Biochemist: The surface this minibinder covers is a mostly helical patch on an anti-sigma factor antagonist from an unclassified Ruminococcus, where nonpolar side chains lie among charged ones.

The target sequence is: MELNITSKDGKIIAEVQGRIDTTNSEGFQQAMLSETAKTDDLVLDCAKLIYISSAGLRALLSTHKVMAGKSGKFTLTNVSEDVMEIFDITGFSDILTII

The starting binder, 70 residues long, is: SPSKEEKREKLIKLLKKLKKIEKRVMKALRKALKKAEGDEKARKKIKFKMKFVAEVYEDVIEFVEEDLKN

Folding the sequences together gives this model.
Amino acid sequence: MELNITSKDGKIIAEVQGRIDTTNSEGFQQAMLSETAKTDDLVLDCAKLIYISSAGLRALLSTHKVMAGKSGKFTLTNVSEDVMEIFDITGFSDILTII
Amino acid sequence: SPSKEEKREKLIKLLKKLKKIEKRVMKALRKALKKAEGDEKARKKIKFKMKFVAEVYEDVIEFVEEDLKN
């Protein structure tokens, strides 16, 4: 799993690639939480994300919770069909803002 | 920035939303399982989804409840 961070005009874009699972989900969560402290507009670009486990979903919820708690925006973009199915079957598509 | 009480109210709303979504998803999966009577391949897939959903919601509900305790 790789995470590439860019910043433009107060917006932070985190590009994630590979798999989010129990071996890396804590590191992913801490990296995302670090970015929540720096912006009110956080984007997770999922174009290269091929899988997310339950631990990864918890990391997304943690990020959502922090951004919502400060009235910021957290948006997922370019979600693949396979990852979208995970969001749909769990109902996380009703929690997360997916464009 | 939002007050501690505002953040707490948002957490309570999130917890209620999580529980509501879990009930809706599990009800739909149980209904699908009943409709798949006699199709063991389909029933196995549905049971796997139910186990995955239960695991996810157990984890995320506990996570939010722990935050409410501080």
């Amino acid at each position: 799993m790789e995470l590439n961070i860019t910043s433009k005009d107060g917006k932070i874009i985190a590009e994630v690639q590979g798999r989010i699972d129990t071996t890396n989900s804590e590191g992913f969560q801490q990296a995302m939480l670090s970015e929540t402290a720096k912006t009110d507009d956080l984007v997770l670009d999922c174009a290269k994300l091929i899988y997310i486990s339950s631990a990864g979903l918890r990391a997304l919820l943690s990020t959502h919770k922090v951004m919502a708690g400060k009235s910021g925006k957290f948006t997922l973009t370019n979600v693949s069909e396979d990852v979208m199915e995970i969001f749909d079957i769990t109902g996380f598509s009703d929690i997360l803002t997916i464009i | 920035s939002p007050s501690k009480e505002e953040k707490r109210e948002k957490l309570i709303k999130l917890l209620k939303k999580l529980k509501k979504i879990e009930k809706r998803v599990m009800k739909a999966l149980r209904k699908a399982l009943k409709k798949a009577e006699g199709d063991e391949k389909a029933r196995k897939k549905i049971k796997f989804k139910m186990k995955f959903v239960a695991e996810v919601y157990e984890d995320v509900i506990e996570f939010v409840e722990e935050d409410l305790k501080n």

How do they meet?

Structural biologist: Every structure and binding outcome here is computed, not measured. Binder helix 1 lays Leu14, Leu18 and Ile21 across the area around target Leu61 and Ile95. Helix 2 contributes Phe52, Val56, Tyr57, Val60 and Phe63. Each design mutates the best binder so far, the incumbent. Mutated residues are always the binder's, and the partners they touch are the target's.

Biochemist: What happens with Lys10→Leu, Arg24→Glu and Val25→Ser, all in helix 1?

Structural biologist: Lys10 hydrogen-bonds to target Ser71 and the Ala68 backbone, Arg24 forms a salt bridge with Asp94, and Val25 grazes Ile89. The result is a large predicted loss. Ser25 bonds to the Ile89 backbone, but Leu10 loses both hydrogen bonds and Glu24 has no steady partner. Placing an acid near target Asp94 may contribute.

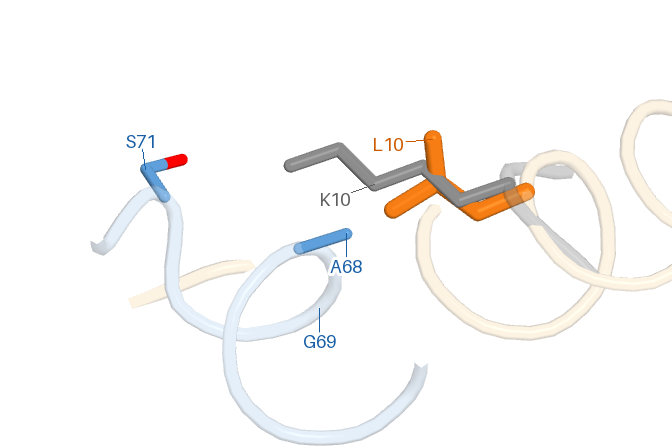
Lys10→Leu is shown by target Ala68, Gly69 and Ser71, with the old side chain gray, the new one orange and target residues blue. Only one of the repeated predictions is pictured each time, with dashes for its possible hydrogen bonds; the text follows the consensus of the predictions, so the two can differ.

Biochemist: And Lys10→His, Phe52→Trp and Phe63→Glu?

Structural biologist: Lys10 has those two hydrogen bonds, Phe52 nestles among target Ser54, Leu57, Ile86, Ile89 and Thr90, and Phe63 covers Arg58, Ser62 and Lys65. Computed binding goes down. His10 rests on Ala68 and Gly69, and Glu63 pairs with Arg58 and Lys65, but Trp52 retains only Ile86 and Thr90. The larger ring may fit less well.

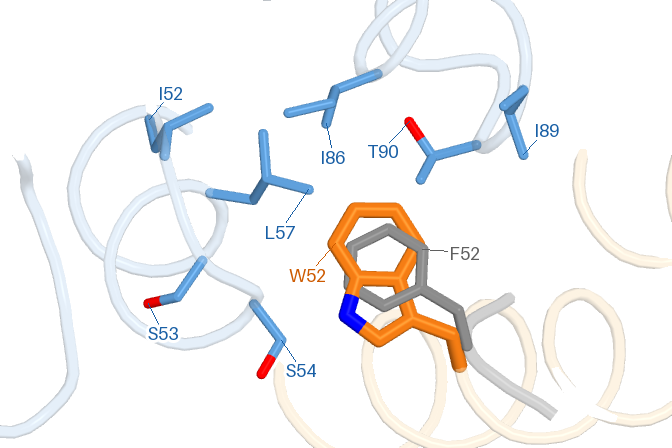
Phe52→Trp appears among target Ser54, Leu57, Ile86, Ile89 and Thr90.

Biochemist: What about Lys7→Tyr, Val25→Ile and Tyr57→Ser?

Structural biologist: Lys7 and Val25 only skim the target, whereas Tyr57 lies against Thr90 and Phe92 and hydrogen-bonds to the Thr90 backbone. This is a much poorer predicted binder. The pose shifts, with Tyr7 on His64 and Lys65, and Ile25 on Ile89. Ser57 has no lasting contact, probably being too short.

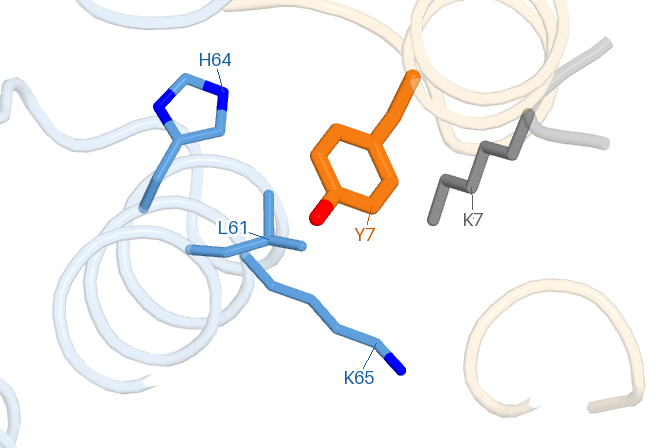
Lys7→Tyr is shown near target Leu61, His64 and Lys65, with the old binder laid onto the new pose.

Biochemist: How do Pro2→Leu and Val60→Ser fare?

Structural biologist: Pro2, in the opening loop, touches target Lys70, and Val60 sits against Arg58 and Leu61. They bring a predicted loss. Leu2 meets Gly69, Ser60 hardly reaches Leu61, and binder Lys10 loses its hydrogen bonds. A small polar side chain probably covers that leucine poorly.

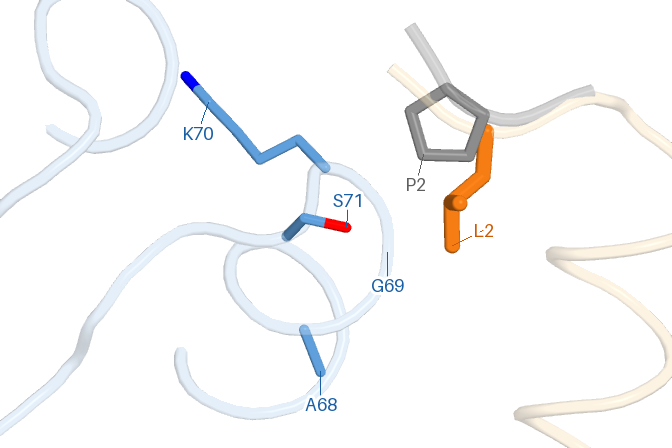
Pro2→Leu is drawn beside target Ala68, Gly69, Lys70 and Ser71.

Biochemist: Suppose helix 2 takes Asp59→Tyr and Asp67→Trp?

Structural biologist: These acids form salt bridges with target Arg58 and Lys65, respectively. Computed binding goes down sharply. Tyr59 only brushes Ser54 and Arg58, while Trp67 leans on Ser62 and Lys65. Aromatic bulk apparently cannot replace the two charge pairs.

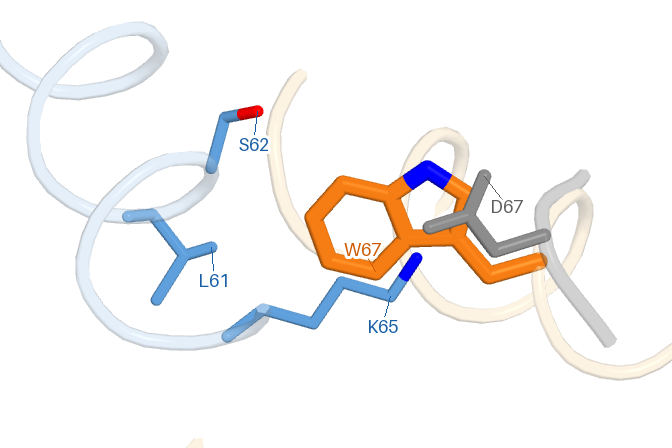
Asp67→Trp is shown with target Leu61, Ser62 and Lys65.

Biochemist: What comes of Arg24→His with Val53→Ile?

Structural biologist: Arg24 pairs with target Asp94, and Val53, in helix 2, just reaches Ile89 and Thr90. The predicted loss is large. Ile53 settles against both residues, but His24 has no steady partner. Histidine is shorter and mostly uncharged, so the missing salt bridge is a likely cause.

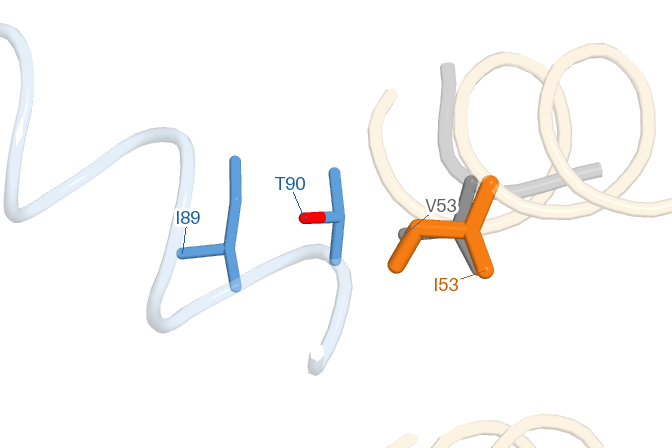
Val53→Ile appears next to target Ile89 and Thr90.

Biochemist: And Ile21→Asn with Glu55→Leu?

Structural biologist: Ile21 rests on target Gly91 and Ile95, while Glu55, in helix 2, grazes Ser54. The design is a far poorer predicted binder. Leu55 now lies against Ser54, and Asn21 bonds to the Gly91 backbone but leaves Ile95. That hydrogen bond may not repay the lost nonpolar contact.

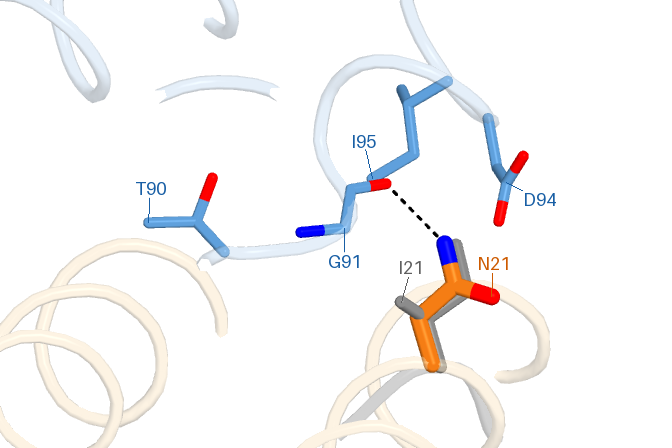
Ile21→Asn is drawn with target Thr90, Gly91, Asp94 and Ile95.

Biochemist: What do Lys10→Gly, Tyr57→Asn and Phe63→Tyr do?

Structural biologist: Lys10 bonds to target Ala68 and Ser71, Tyr57 holds Thr90 and Phe92, and Phe63 covers Arg58, Ser62 and Lys65. Computed binding falls steeply. Tyr63 adds hydrogen bonds to Ser62 and Lys65, but Gly10 and Asn57 lose steady contact. Removing the ring at 57 probably hurts, and glycine may loosen helix 1.

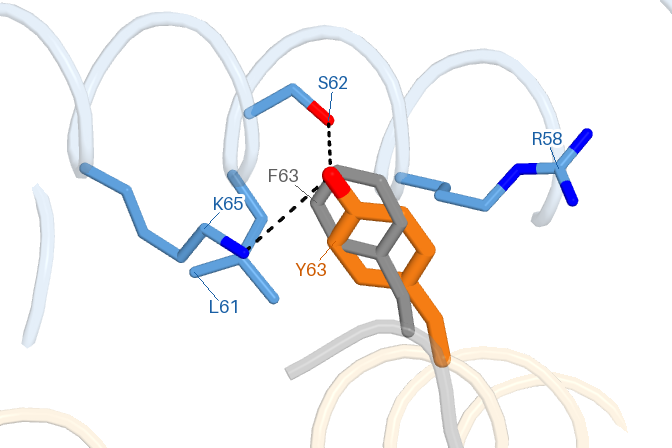
Phe63→Tyr is shown among target Arg58, Leu61, Ser62 and Lys65.

Biochemist: How about Pro2→Asp, Leu14→Trp and Arg24→Lys?

Structural biologist: Pro2 touches target Lys70, Leu14 lies on Leu61 and Lys65, and Arg24 pairs with Asp94. A large predicted loss follows. Trp14 adds His64, while Asp2 and Lys24 find no stable partner. Positive charge alone seems insufficient at 24, although the bulky tryptophan could also be responsible.

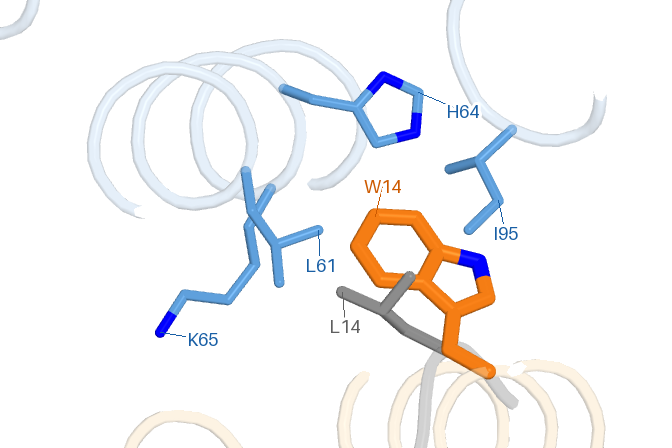
Leu14→Trp appears with target Leu61, His64, Lys65 and Ile95.

Biochemist: What of Lys7→His and Tyr57→Phe?

Structural biologist: Lys7 skims target Gly69, and Tyr57 contacts Phe92 and bonds to the Thr90 backbone. Computed binding goes down a long way. His7 has no steady contact, and Phe57 stays on Thr90 without the hydrogen bond. This suggests that the tyrosine hydroxyl matters, though it is not changed in isolation.

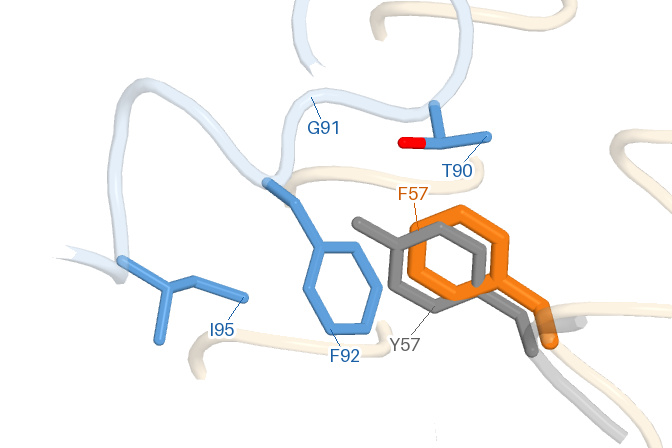
Tyr57→Phe is drawn beside target Thr90, Gly91, Phe92 and Ile95.

Biochemist: And Lys10→Gln with Asp59→Glu?

Structural biologist: Lys10 bonds to target Ala68 and Ser71, and Asp59 pairs with Arg58. This is a predicted gain, and both mutations enter the incumbent. Gln10 merely brushes Gly69, while Glu59 keeps the salt bridge. The longer acid may reach Arg58 more comfortably, but the contacts do not clearly explain the gain.

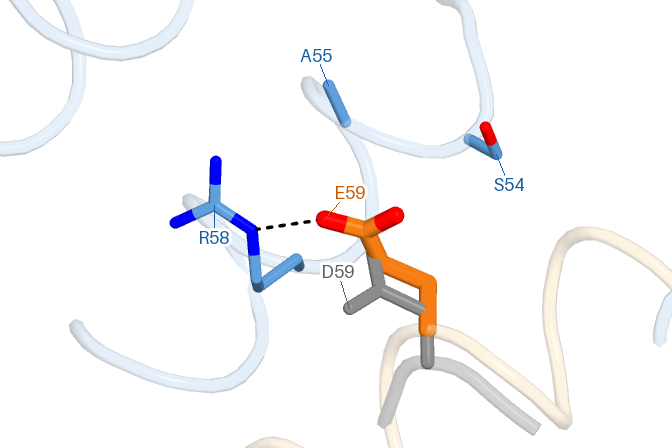
Asp59→Glu is shown by target Ser54, Ala55 and Arg58.

Biochemist: What happens with Val56→Thr, Phe63→Tyr and Asp67→Glu?

Structural biologist: In the incumbent, Val56 touches target Ser54, Leu57 and Phe92, Phe63 lies on Arg58 and Ser62, and Asp67 pairs with Lys65. Computed binding goes up, so all three carry forward. Thr56 hydrogen-bonds to Ser54 while retaining Leu57 and Phe92, Tyr63 adds a hydrogen bond to Lys65, and Glu67 preserves the salt bridge. Adding hydroxyls with little change in shape probably helps, but no single mutation can take the credit.

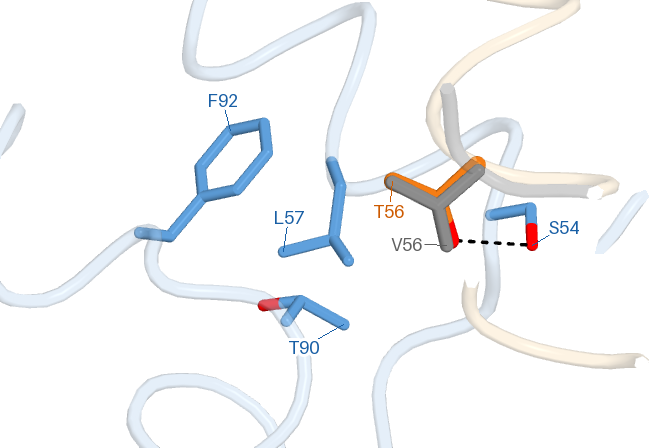
Val56→Thr appears among target Ser54, Leu57, Thr90 and Phe92.

Biochemist: How do Tyr57→Ile and Tyr63→Asn compare with that?

Structural biologist: Tyr57 bonds to the target's Thr90 backbone, and Tyr63 spans Arg58, Ser62 and Lys65. Replacing both makes a much poorer predicted binder. Ile57 touches Phe92 without the hydrogen bond, and Asn63 loses steady contact. Both sites seem to benefit from tyrosine's reach.

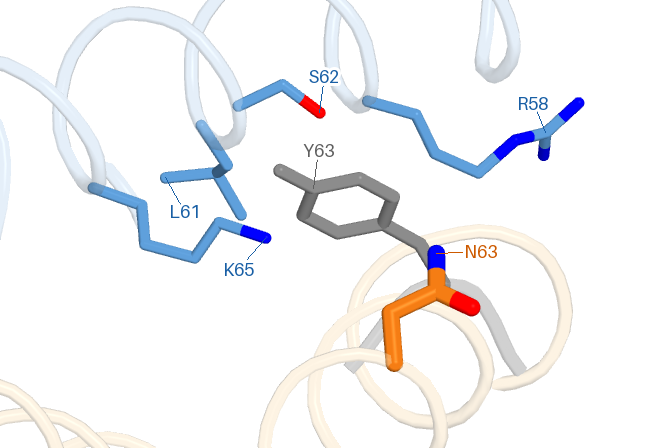
Tyr63→Asn is drawn with target Arg58, Leu61, Ser62 and Lys65.

Biochemist: And Lys7→Asn, Ile21→Thr and Glu59→Arg?

Structural biologist: Lys7 has no steady partner, Ile21 rests on target Gly91 and Ile95, and Glu59 touches Ser54 and pairs with Arg58. Computed binding is about level, and the incumbent stays. Asn7 grazes Lys65, Thr21 keeps only Gly91, and Arg59 stretches along Ser54, Ala55 and Arg58. That packing may offset the lost salt bridge, so an acid at 59 does not look essential.

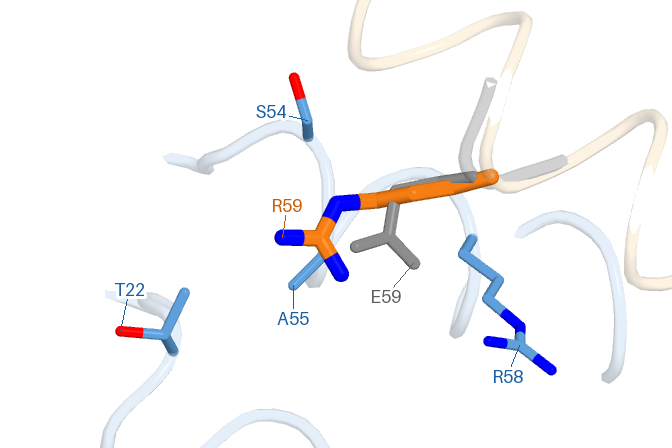
Glu59→Arg is shown near target Thr22, Ser54, Ala55 and Arg58.

Biochemist: What about Leu11→Thr, Phe52→Ile and Tyr63→Ile?

Structural biologist: Leu11, in helix 1, touches target Lys65. Phe52 now contacts Ser53, Leu57, Ile86 and Thr90, and Tyr63 spans Arg58, Ser62 and Lys65. There is a large predicted loss. Thr11 bonds to Lys65, but binder Ile52 scarcely reaches Thr90, and Ile63 retains only Arg58. Short branched side chains probably cannot cover what the rings do.

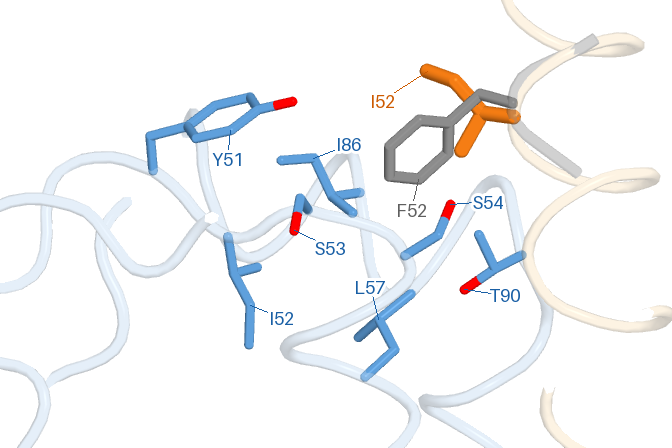
Phe52→Ile appears beside target Ser53, Ser54, Leu57, Ile86 and Thr90.

Biochemist: And if Phe52→Ile comes with Val25→Gln and Val60→Asn?

Structural biologist: Phe52 has those same partners, Val25 skims target Ile89 through Gly91, and Val60 sits on Arg58 and Leu61. Computed binding again drops heavily. Gln25 bonds to the Asp88 and Ile89 backbones, Asn60 meets Leu61 and Phe92, and binder Ile52 makes little contact. The missing ring and an amide in nonpolar surroundings are both plausible costs.

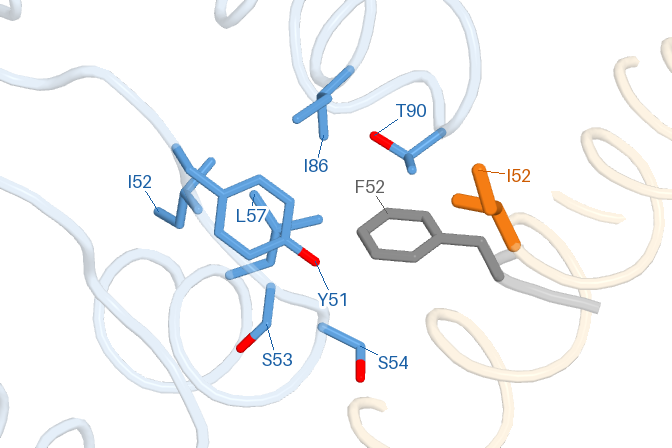
Phe52→Ile is drawn with target Tyr51, Ser53, Leu57, Ile86 and Thr90.

Biochemist: What do Gln10→Arg, Arg24→Tyr and Phe52→Leu give?

Structural biologist: Gln10 brushes target Gly69, Arg24 pairs with Asp94, and Phe52 fills the site by Leu57 and Ile86. This design is a far poorer predicted binder. The pose shifts, and neither Arg10 nor Tyr24 holds a partner. Leu52 touches Ser54, Ile86 and Thr90 but misses Leu57. Weakening an anchor on each helix may let the binder slide.

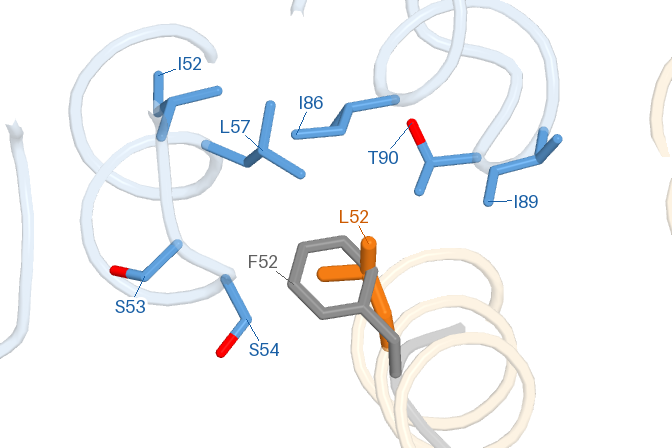
Phe52→Leu is shown among target Ser54, Leu57, Ile86 and Thr90.

Biochemist: How does Ile21→Thr fare with Asn70→Gln?

Structural biologist: Ile21 lies on target Gly91 and Ile95, while Asn70, at the binder's end, has no steady contact. The predicted loss is large. Neither new residue engages the target, which points to position 21. Yet Thr21 also occurs in the design with level computed binding, where it keeps Gly91, so its cost may depend on context.

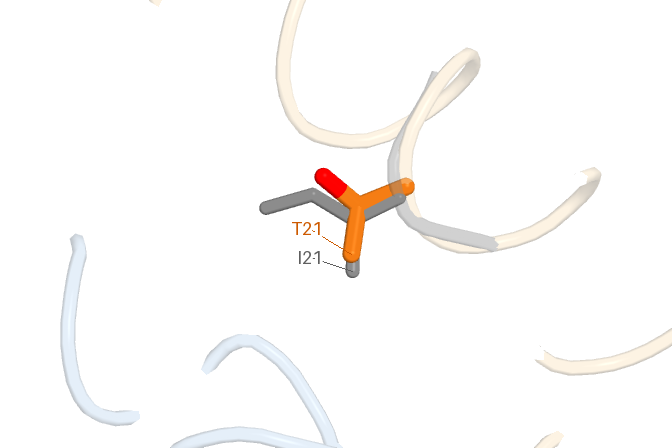
Ile21→Thr is shown with the old binder laid onto the new pose and no target residue close enough to draw.

Biochemist: And Ile21→Thr with Val60→Ala?

Structural biologist: Ile21 covers target Gly91 and Ile95, and Val60 meets Arg58 and Leu61. Computed binding goes down sharply. Thr21 keeps Gly91 alone, and Ala60 only grazes Leu61 and Phe92. Shrinking both side chains probably leaves the nonpolar surface underfilled.

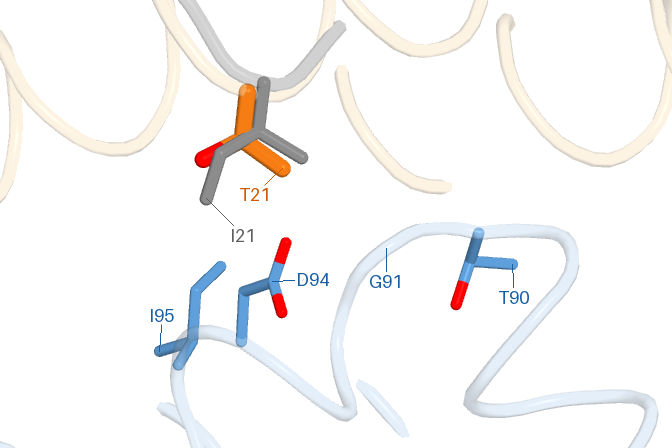
Ile21→Thr appears by target Thr90, Gly91, Asp94 and Ile95.

Biochemist: Which design is best overall?

Structural biologist: The incumbent carrying Lys10→Gln, Val56→Thr, Asp59→Glu, Phe63→Tyr and Asp67→Glu. It is a better predicted binder than the start, with a confidently modelled interface.

Its sequence is: SPSKEEKREQLIKLLKKLKKIEKRVMKALRKALKKAEGDEKARKKIKFKMKFVAETYEEVIEYVEEELKN

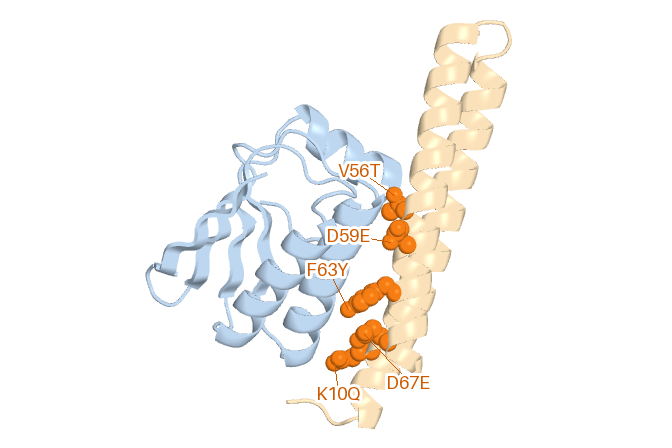
The whole final complex is shown with the target pale blue, the binder pale orange and the side chains that differ from the start as orange spheres.

Biochemist: So what does this target want from a binder?

Structural biologist: The mutations come in groups, so preferences at single positions are inferences. The predictions favor a well-filled nonpolar center: Phe52 against target Leu57 and Ile86, Val60 alongside Leu14 and Leu18 on target Leu61, and Ile21 over target Gly91 and Ile95.

Around that center, they favor hydroxyl-bearing residues that make hydrogen bonds: Tyr57 to the target's Thr90 backbone, Thr56 to Ser54, and Tyr63 to Lys65. They also favor Arg24 opposite target Asp94 and an acid at 67 opposite Lys65. Glu59 suits target Arg58, though arginine is tolerated there in one combination.

The predictions weigh against replacing Arg24, Phe52 or Tyr57, even with similar residues. They also disfavor small or polar side chains at 60, losing the ring at 63 and, in most combinations, a polar residue at 21. New contacts elsewhere seldom make up for giving up one of these.